The target is a DUF2007 domain-containing protein from Bacteroidota.

Target sequence: MKEGWVLIFTANETYQAKIAEDVLKQNGIESHILTTPDSVIPSLGEAKLYTVEEKAEHARKVLAENDLIKAE

Starting binder sequence: SLPNMIAFGKLLAIIEKLKEVVRKFQAGAPFADLDRDLNNIKNDHKAVGDEMKGMKHVSLPVQSLFDFVKQVIQEVQDLIDRGKAQ

This is the structural model for those sequences.
Amino acid sequence: MKEGWVLIFTANETYQAKIAEDVLKQNGIESHILTTPDSVIPSLGEAKLYTVEEKAEHARKVLAENDLIKAE
Amino acid sequence: SLPNMIAFGKLLAIIEKLKEVVRKFQAGAPFADLDRDLNNIKNDHKAVGDEMKGMKHVSLPVQSLFDFVKQVIQEVQDLIDRGKAQ
Repeated sequence: MKEGWVLIFTANETYQAKIAEDVLKQNGIESHILTTPDSVIPSLGEAKLYTVEEKAEHARKVLAENDLIKAE
Repeated sequence: SLPNMIAFGKLLAIIEKLKEVVRKFQAGAPFADLDRDLNNIKNDHKAVGDEMKGMKHVSLPVQSLFDFVKQVIQEVQDLIDRGKAQ
């Protein structure tokens, strides 16, 4: 994991993290997905979504407004 | 919008069907059954794509999920192909 990056949420399915990453990008927020690939179908694994510490609260708000995570 | 919500739901259902194909593969289902199931899934995915072409605005979550499903379809196809080679 990159220094200064914090976990936003853990997605049970990678598509959830991918959608969140795209939404954050549309809102000018850089993020990174760290996957745990499924042993049979890599893209069906779990994923963790990270952003820089300074933007984490804004990122959580954006994702909650888009119904991608639970509101605070 | 309602069209985007419908497309999103259909794409999620396709993911569940893809997972079922993988479970069948792991359980030793005949390749003919897997081929049929995957072909039906590819048709479902194409139909959603056609619906999306008729939409005025396709939301980013729907587009992202559509592209993700395409990637999973390819991975499941590769799995089946590798299984047949053994």

All structures and outcomes here are computed predictions about the interface, and none has been tested by experiment.

## Mutant 1

The binder loop mutation His57→Phe comes out ahead of the starting design in the prediction and becomes the running best. Neither side chain keeps a steady hold on the target, so the contacts do not explain the gain.

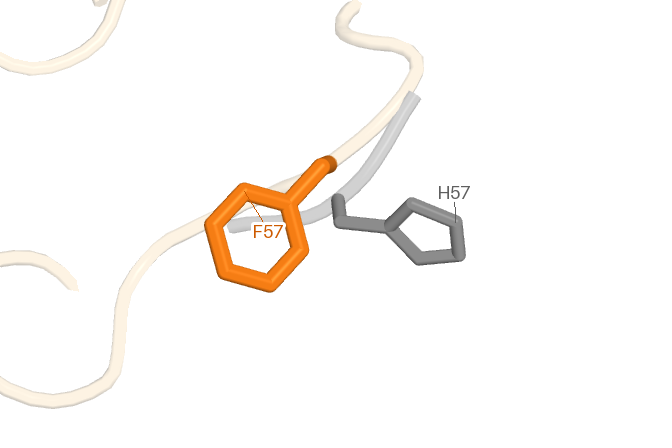
His57→Phe, with the old side chain gray and the new one orange; target residues, blue in other close-ups, are too distant to appear. The close-ups each come from a single predicted structure, whose polar contacts are dashed; the text goes by what most predictions agree on, which may be fewer bonds.

## Mutant 2

Leu60→Tyr, in helix 3, falls far behind in the prediction and is dropped. Leucine packs against target Asp22, Val23 and Gln26, whereas tyrosine keeps only the last, adding a hydrogen bond to it. That bond seems a poor exchange for nonpolar contact along the target helix.

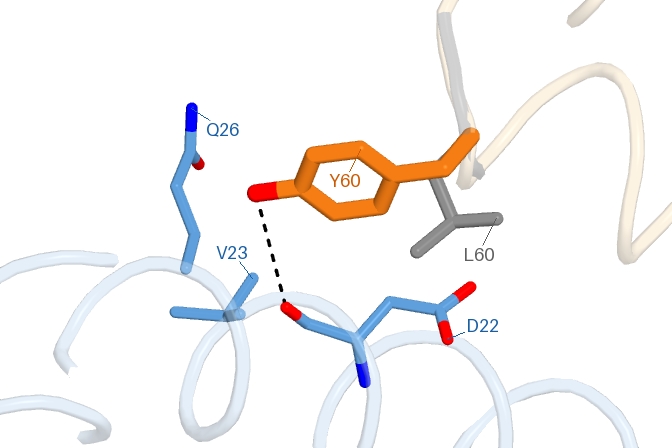
Leu60→Tyr beside target Asp22, Val23 and Gln26, with the old binder overlaid on the new pose.

## Mutant 3

With Leu60→Val, the prediction puts the mutant ahead, making it the running best. Valine meets the same three target residues as leucine, so the gain may reflect a neater fit of the smaller nonpolar side chain.

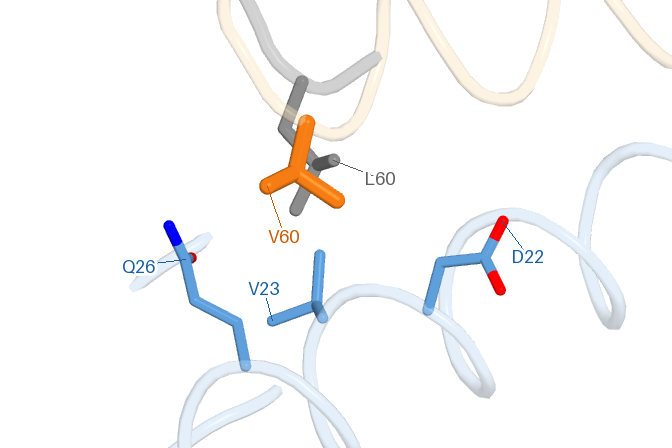
Leu60→Val against target Asp22, Val23 and Gln26.

## Mutant 4

Asp50→Lys in helix 2 joins Val60→Leu, Pro61→Lys and Ala85→Ser in helix 3. The combination comes out ahead in the prediction, and all four mutations are carried forward.

Where Pro61 touches target Ile19 and Val23, Lys61 lies against target Ile19 and Leu68 and hydrogen-bonds to the backbone of target Asn66. Lysine suits such a site because its hydrocarbon stem can pack while its tip donates a hydrogen bond. The restored Leu60 contacts target Val23 and Gln26, and binder positions 50 and 85 make no lasting contact. Elsewhere, binder Gln71 gains a hydrogen bond to target Ser43 as binder Glu75 loses some hold on that region. Lys61 is a plausible contributor, but its effect is not isolated.

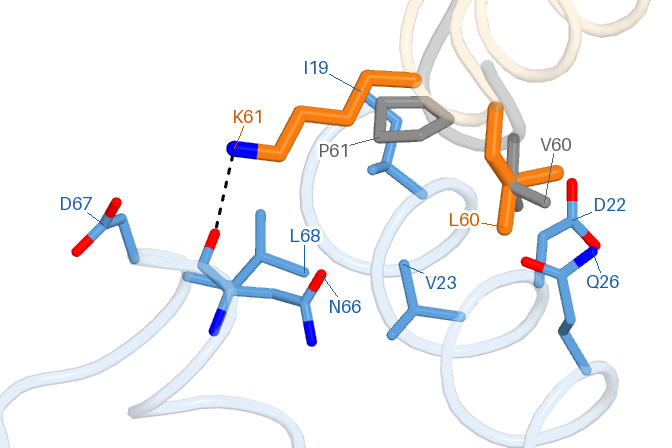
Val60→Leu and Pro61→Lys near target Ile19, Val23, Gln26, Asn66 and Leu68.

## Mutant 5

Leu79→Asn, in helix 3, comes out about level in the prediction and is not kept. Leucine covers Val40 and Ile41 in a target loop, while the polar asparagine reaches only Ile41. The lost contact appears dispensable.

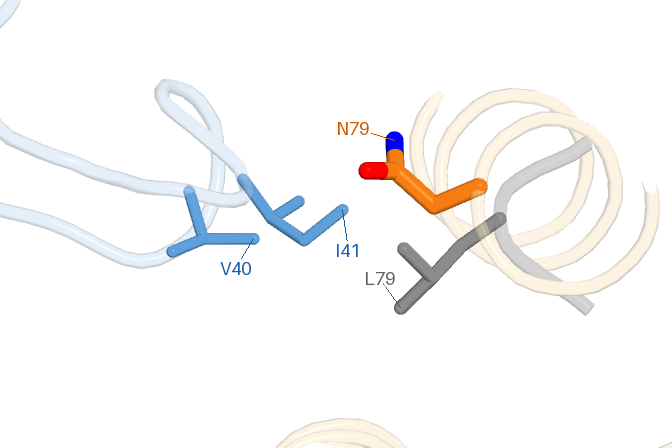
Leu79→Asn beside target Val40 and Ile41.

## Mutant 6

Val22→Ala and Gln26→Tyr in helix 1, with Gln71→Thr and Glu75→Ala in helix 3, land behind the running best in the prediction. Binder Tyr26 adds a hydrogen bond to the backbone of target Ser39, and Ala22 still touches target Ile41. However, binder positions 71 and 75 both lose their hydrogen bonds to target Ser43, and Leu79 leaves target Val40 and Ile41. Together these losses probably outweigh the new bond.

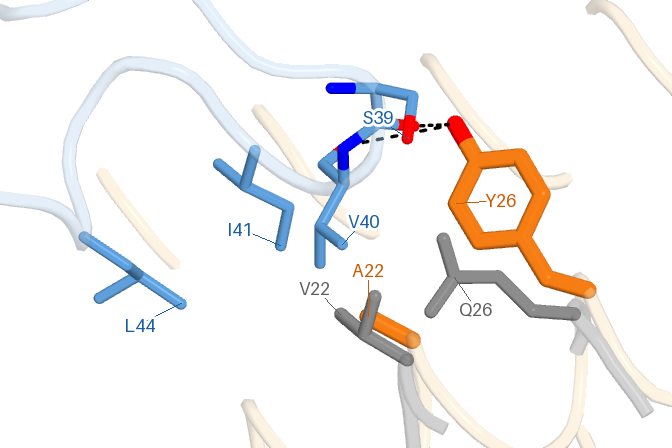
Val22→Ala and Gln26→Tyr near target Ser39, Val40, Ile41 and Leu44.

## Mutant 7

The prediction places Ser64→Lys, in helix 3, far behind. Serine fits against target Ile19 and Asp22 and hydrogen-bonds to the aspartate. Lysine forms a salt bridge there instead, but binder Phe8 loses target Ile19, and binder Leu12 and Ile15 lose target Tyr15. Making room for the long side chain may pull helix 1 off its nonpolar partners.

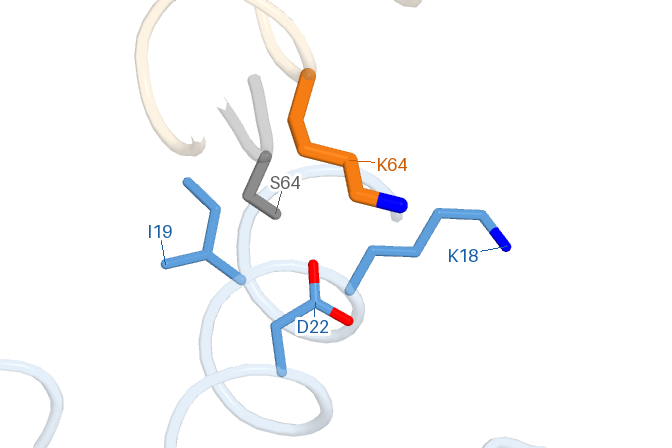
Ser64→Lys among target Lys18, Ile19 and Asp22.

## Mutant 8

Leu79→Ile comes out far behind in the prediction. Both isomers rest on target Val40 and Ile41, but other contacts shift: binder Ile15 moves from target Tyr15 to Leu44, and binder Glu75 from target Ile41 to Pro42. Since asparagine is tolerated here, isoleucine's branching next to the backbone may be what disturbs the fit.

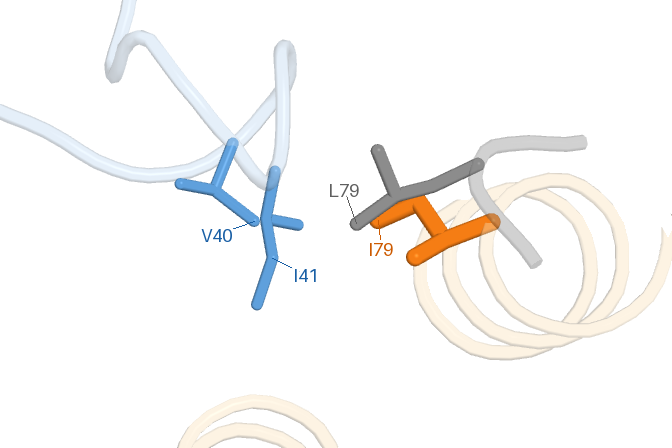
Leu79→Ile against target Val40 and Ile41.

## Mutant 9

Glu16→Asn, in helix 1, finishes roughly even in the prediction, so the running best stands. It removes a negative charge near target Glu13 and forms no stable contact in return. The repulsion apparently costs little.

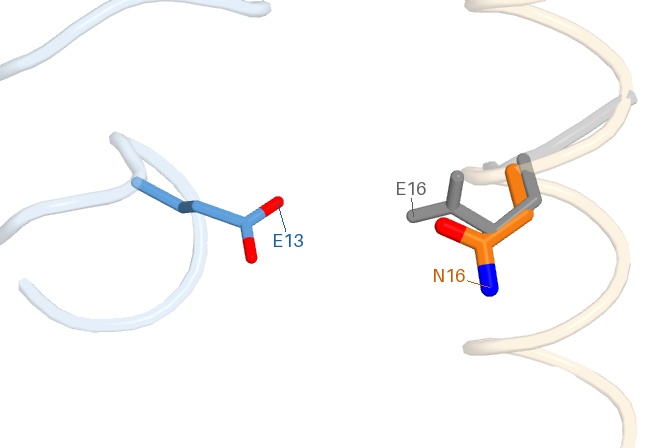
Glu16→Asn near target Glu13.

## Mutant 10

Leu12→Phe in helix 1 is combined with Leu60→Tyr, Ser64→Asp and Phe68→Met in helix 3, and the mutant trails far behind in the prediction. Its placement on the target is too uncertain for new contacts to be read. Aspartate might repel target Asp22, and methionine removes a ring that lies against target Thr14, Tyr15, Lys18 and Ser43, but no single mutation can be blamed.

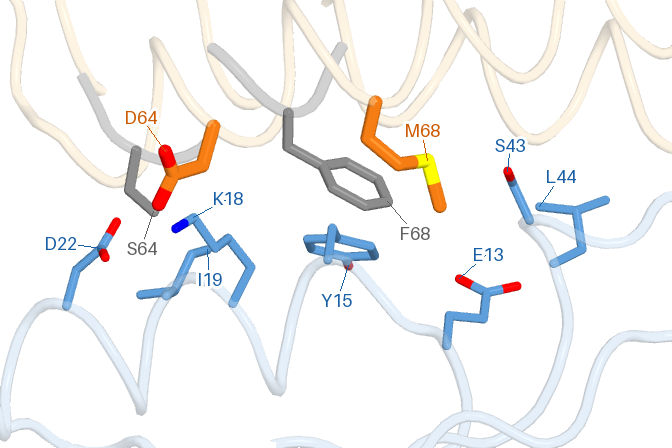
Phe68→Met and Ser64→Asp with target Tyr15, Lys18, Ile19, Asp22 and Ser43.

## Mutant 11

Leu12→Tyr leaves the binder far behind in the prediction. Either side chain packs against target Tyr15, but with tyrosine, binder Gln71 loses its hydrogen bond to target Ser43, while binder Leu60 and Glu75 gain contacts. The bulkier ring may change how the whole binder sits.

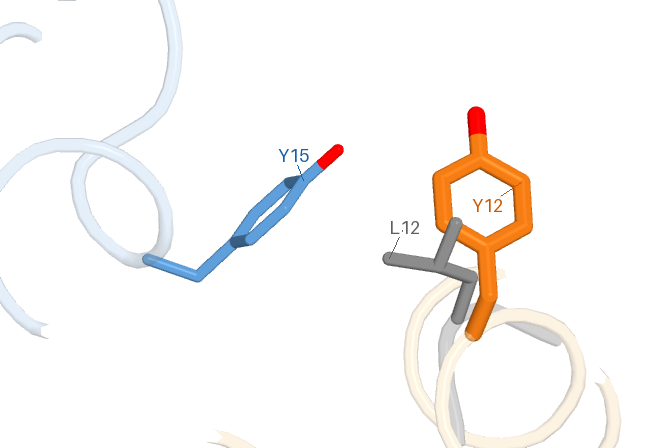
Leu12→Tyr against target Tyr15.

## Mutant 12

Together, Leu12→Phe, Gln26→Gly, Leu60→Val and Glu75→Val come out far behind in the prediction. Phe12 keeps target Tyr15 and Val60 adds target Asp22, but Gly26 gives up target Val40, and binder positions 71 and 75 no longer hydrogen-bond to target Ser43. Valine at 60 helps in mutant 3, so suspicion falls mainly on its companions.

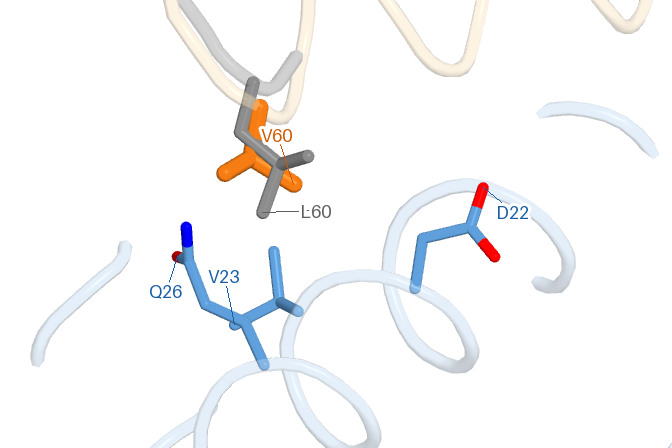
Leu60→Val beside target Asp22, Val23 and Gln26.

## Mutant 13

For Leu12→Arg, the predicted result is far behind the running best. Arginine preserves the packing against target Tyr15 and even hydrogen-bonds to it, so the contacts alone do not explain the drop. Taken with mutant 11, it suggests that this site prefers a compact nonpolar side chain to a larger, more polar one.

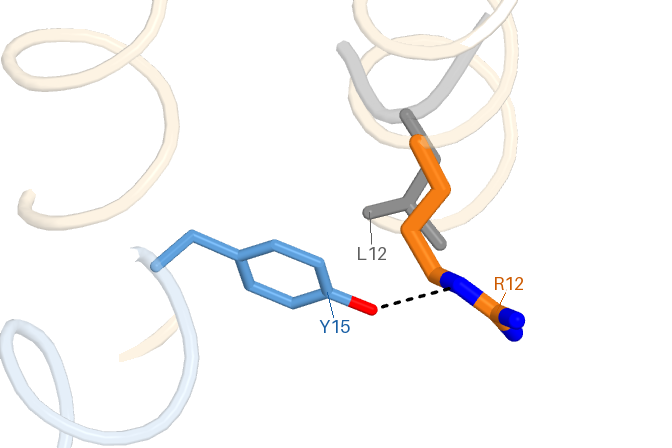
Leu12→Arg beside target Tyr15.

## Mutant 14

Leu60→Phe draws about level in the prediction and is not adopted. The ring keeps target Val23 and Gln26 and adds Asp22, while binder Ser64 loses target Ile19. The contrast with mutant 2 hints that tyrosine's hydroxyl matters more than its size, although the two binders also differ elsewhere.

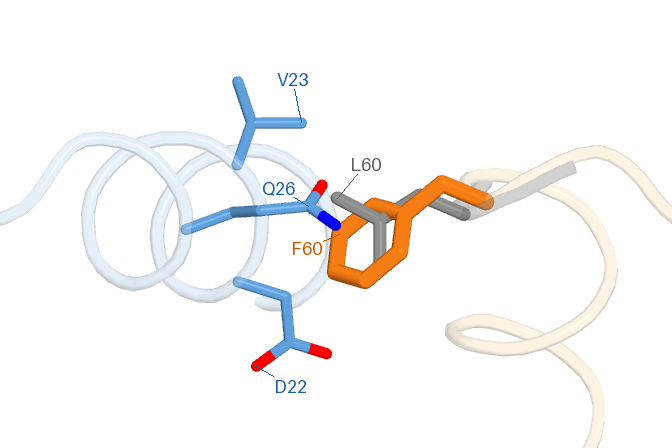
Leu60→Phe against target Asp22, Val23 and Gln26.

## Mutant 15

Leu18→Ile and Gln26→Glu in helix 1, with Lys61→Tyr and Leu79→Tyr, come out behind in the prediction. Both tyrosines retain their predecessors' contacts, and binder position 18 still only grazes target Leu44. Binder Glu26 loses target Val40 and binder Glu75 loses target Ile41, which may matter, but contacts are gained elsewhere and the cause is unresolved.

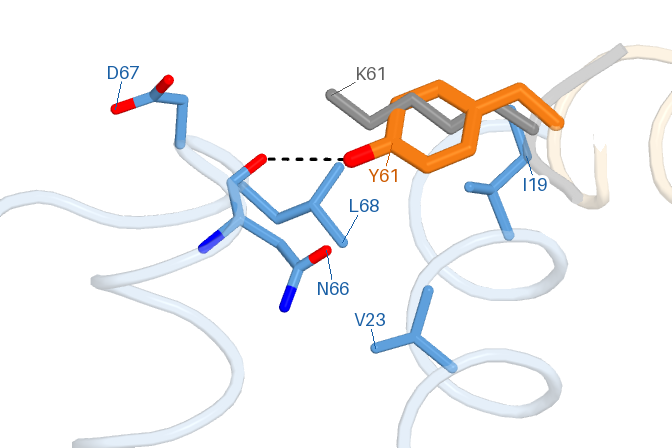
Lys61→Tyr near target Ile19, Asn66 and Leu68.

## Mutant 16

Leu60→Met falls behind in the prediction. Methionine keeps target Val23 and Gln26 and adds Asp22, just as phenylalanine does, so the contacts offer no explanation. Holding its flexible chain in place may carry a cost.

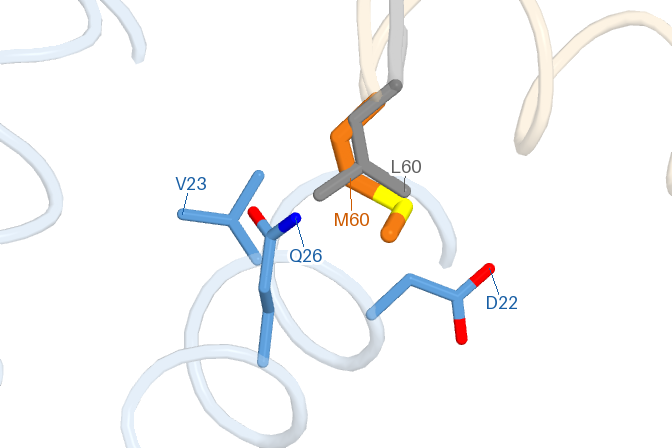
Leu60→Met against target Asp22, Val23 and Gln26.

## Mutant 17

Leu60→Ser, Lys61→Tyr, Glu75→Lys and Leu79→Glu put the mutant far behind in the prediction. Ser60 loses target Val23 and scarcely reaches target Gln26, while Tyr61 gives up target Leu68 and adds a hydrogen bond to target Asn66. Lys75 still bonds to target Ser43 but leaves Ile41, and Glu79 keeps leucine's partners. The combined loss of nonpolar packing is a likely cause.

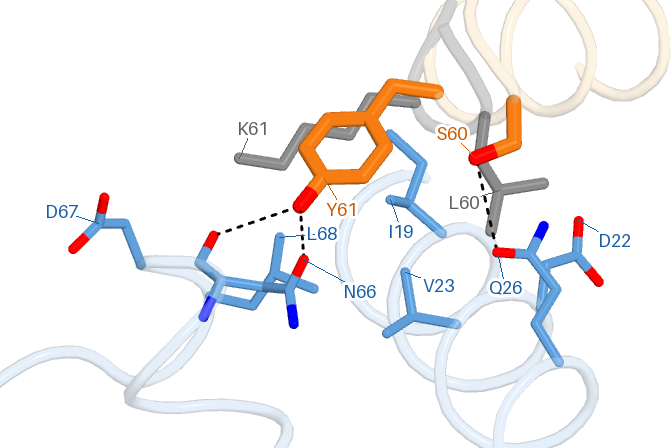
Lys61→Tyr and Leu60→Ser near target Ile19, Val23, Gln26, Asn66 and Leu68.

## Mutant 18

Glu20→Lys and Gln26→Leu in helix 1, with Lys61→Ala and Leu79→Ala, come out behind in the prediction. Binder position 20 stays off the interface, and Leu26 keeps target Val40. Ala61 loses target Leu68 and Asn66 and only brushes Ile19, while Ala79 hardly reaches target Ile41. The alanines are probably too short, though their separate effects are unknown.

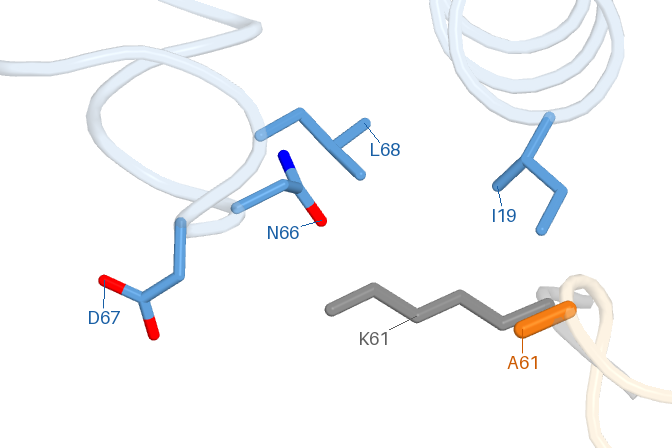
Lys61→Ala near target Ile19, Asn66 and Leu68.

## What the target asks of a binder

The overall best is mutant 4, which comes out far ahead of the starting design in the prediction and has a confidently modelled interface. It carries Asp50→Lys, His57→Phe, Pro61→Lys and Ala85→Ser, with leucine back at position 60.

Final binder sequence: SLPNMIAFGKLLAIIEKLKEVVRKFQAGAPFADLDRDLNNIKNDHKAVGKEMKGMKFVSLKVQSLFDFVKQVIQEVQDLIDRGKSQ

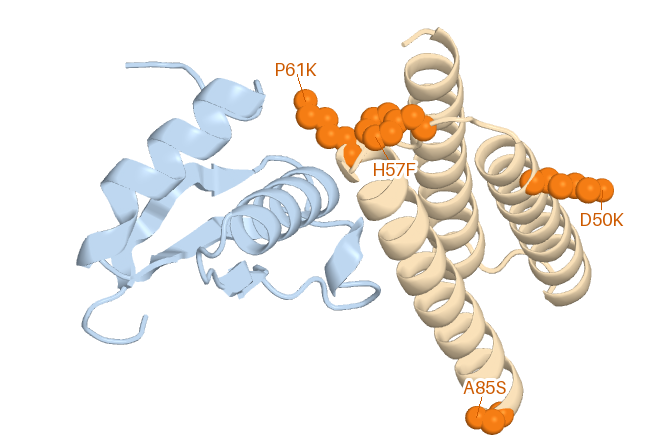
The final complex, with the target pale blue, the binder pale orange and the side chains that differ from the start as orange spheres.

The predictions favor a largely nonpolar face built from binder helices 1 and 3. Binder Leu12, Ile15, Leu65 and Phe68 surround target Tyr15, and Phe8 meets target Ile19. Binder Val22, Gln26, Val76 and Leu79 cover target Val40 and Ile41, while Val72 meets target Leu44. Polar contacts complete the face, with binder Lys19 pairing with target Glu13, Ser64 bonding to target Asp22, and Gln71 and Glu75 bonding to target Ser43.

Among the residues tried, the predictions favor leucine at binder position 12 and the small, hydrogen-bonding serine at 64. Position 60 does best with nonpolar valine, leucine or phenylalanine. A long side chain that both packs and donates a hydrogen bond appears to suit 61, and polar partners for target Ser43 appear to suit 71 and 75, although that evidence comes only from combined mutations.

The predictions disfavor tyrosine or arginine at 12, tyrosine or methionine at 60, lysine at 64 and isoleucine at 79. An added hydrogen bond or salt bridge does not by itself improve predicted binding, especially when existing packing is lost in making it.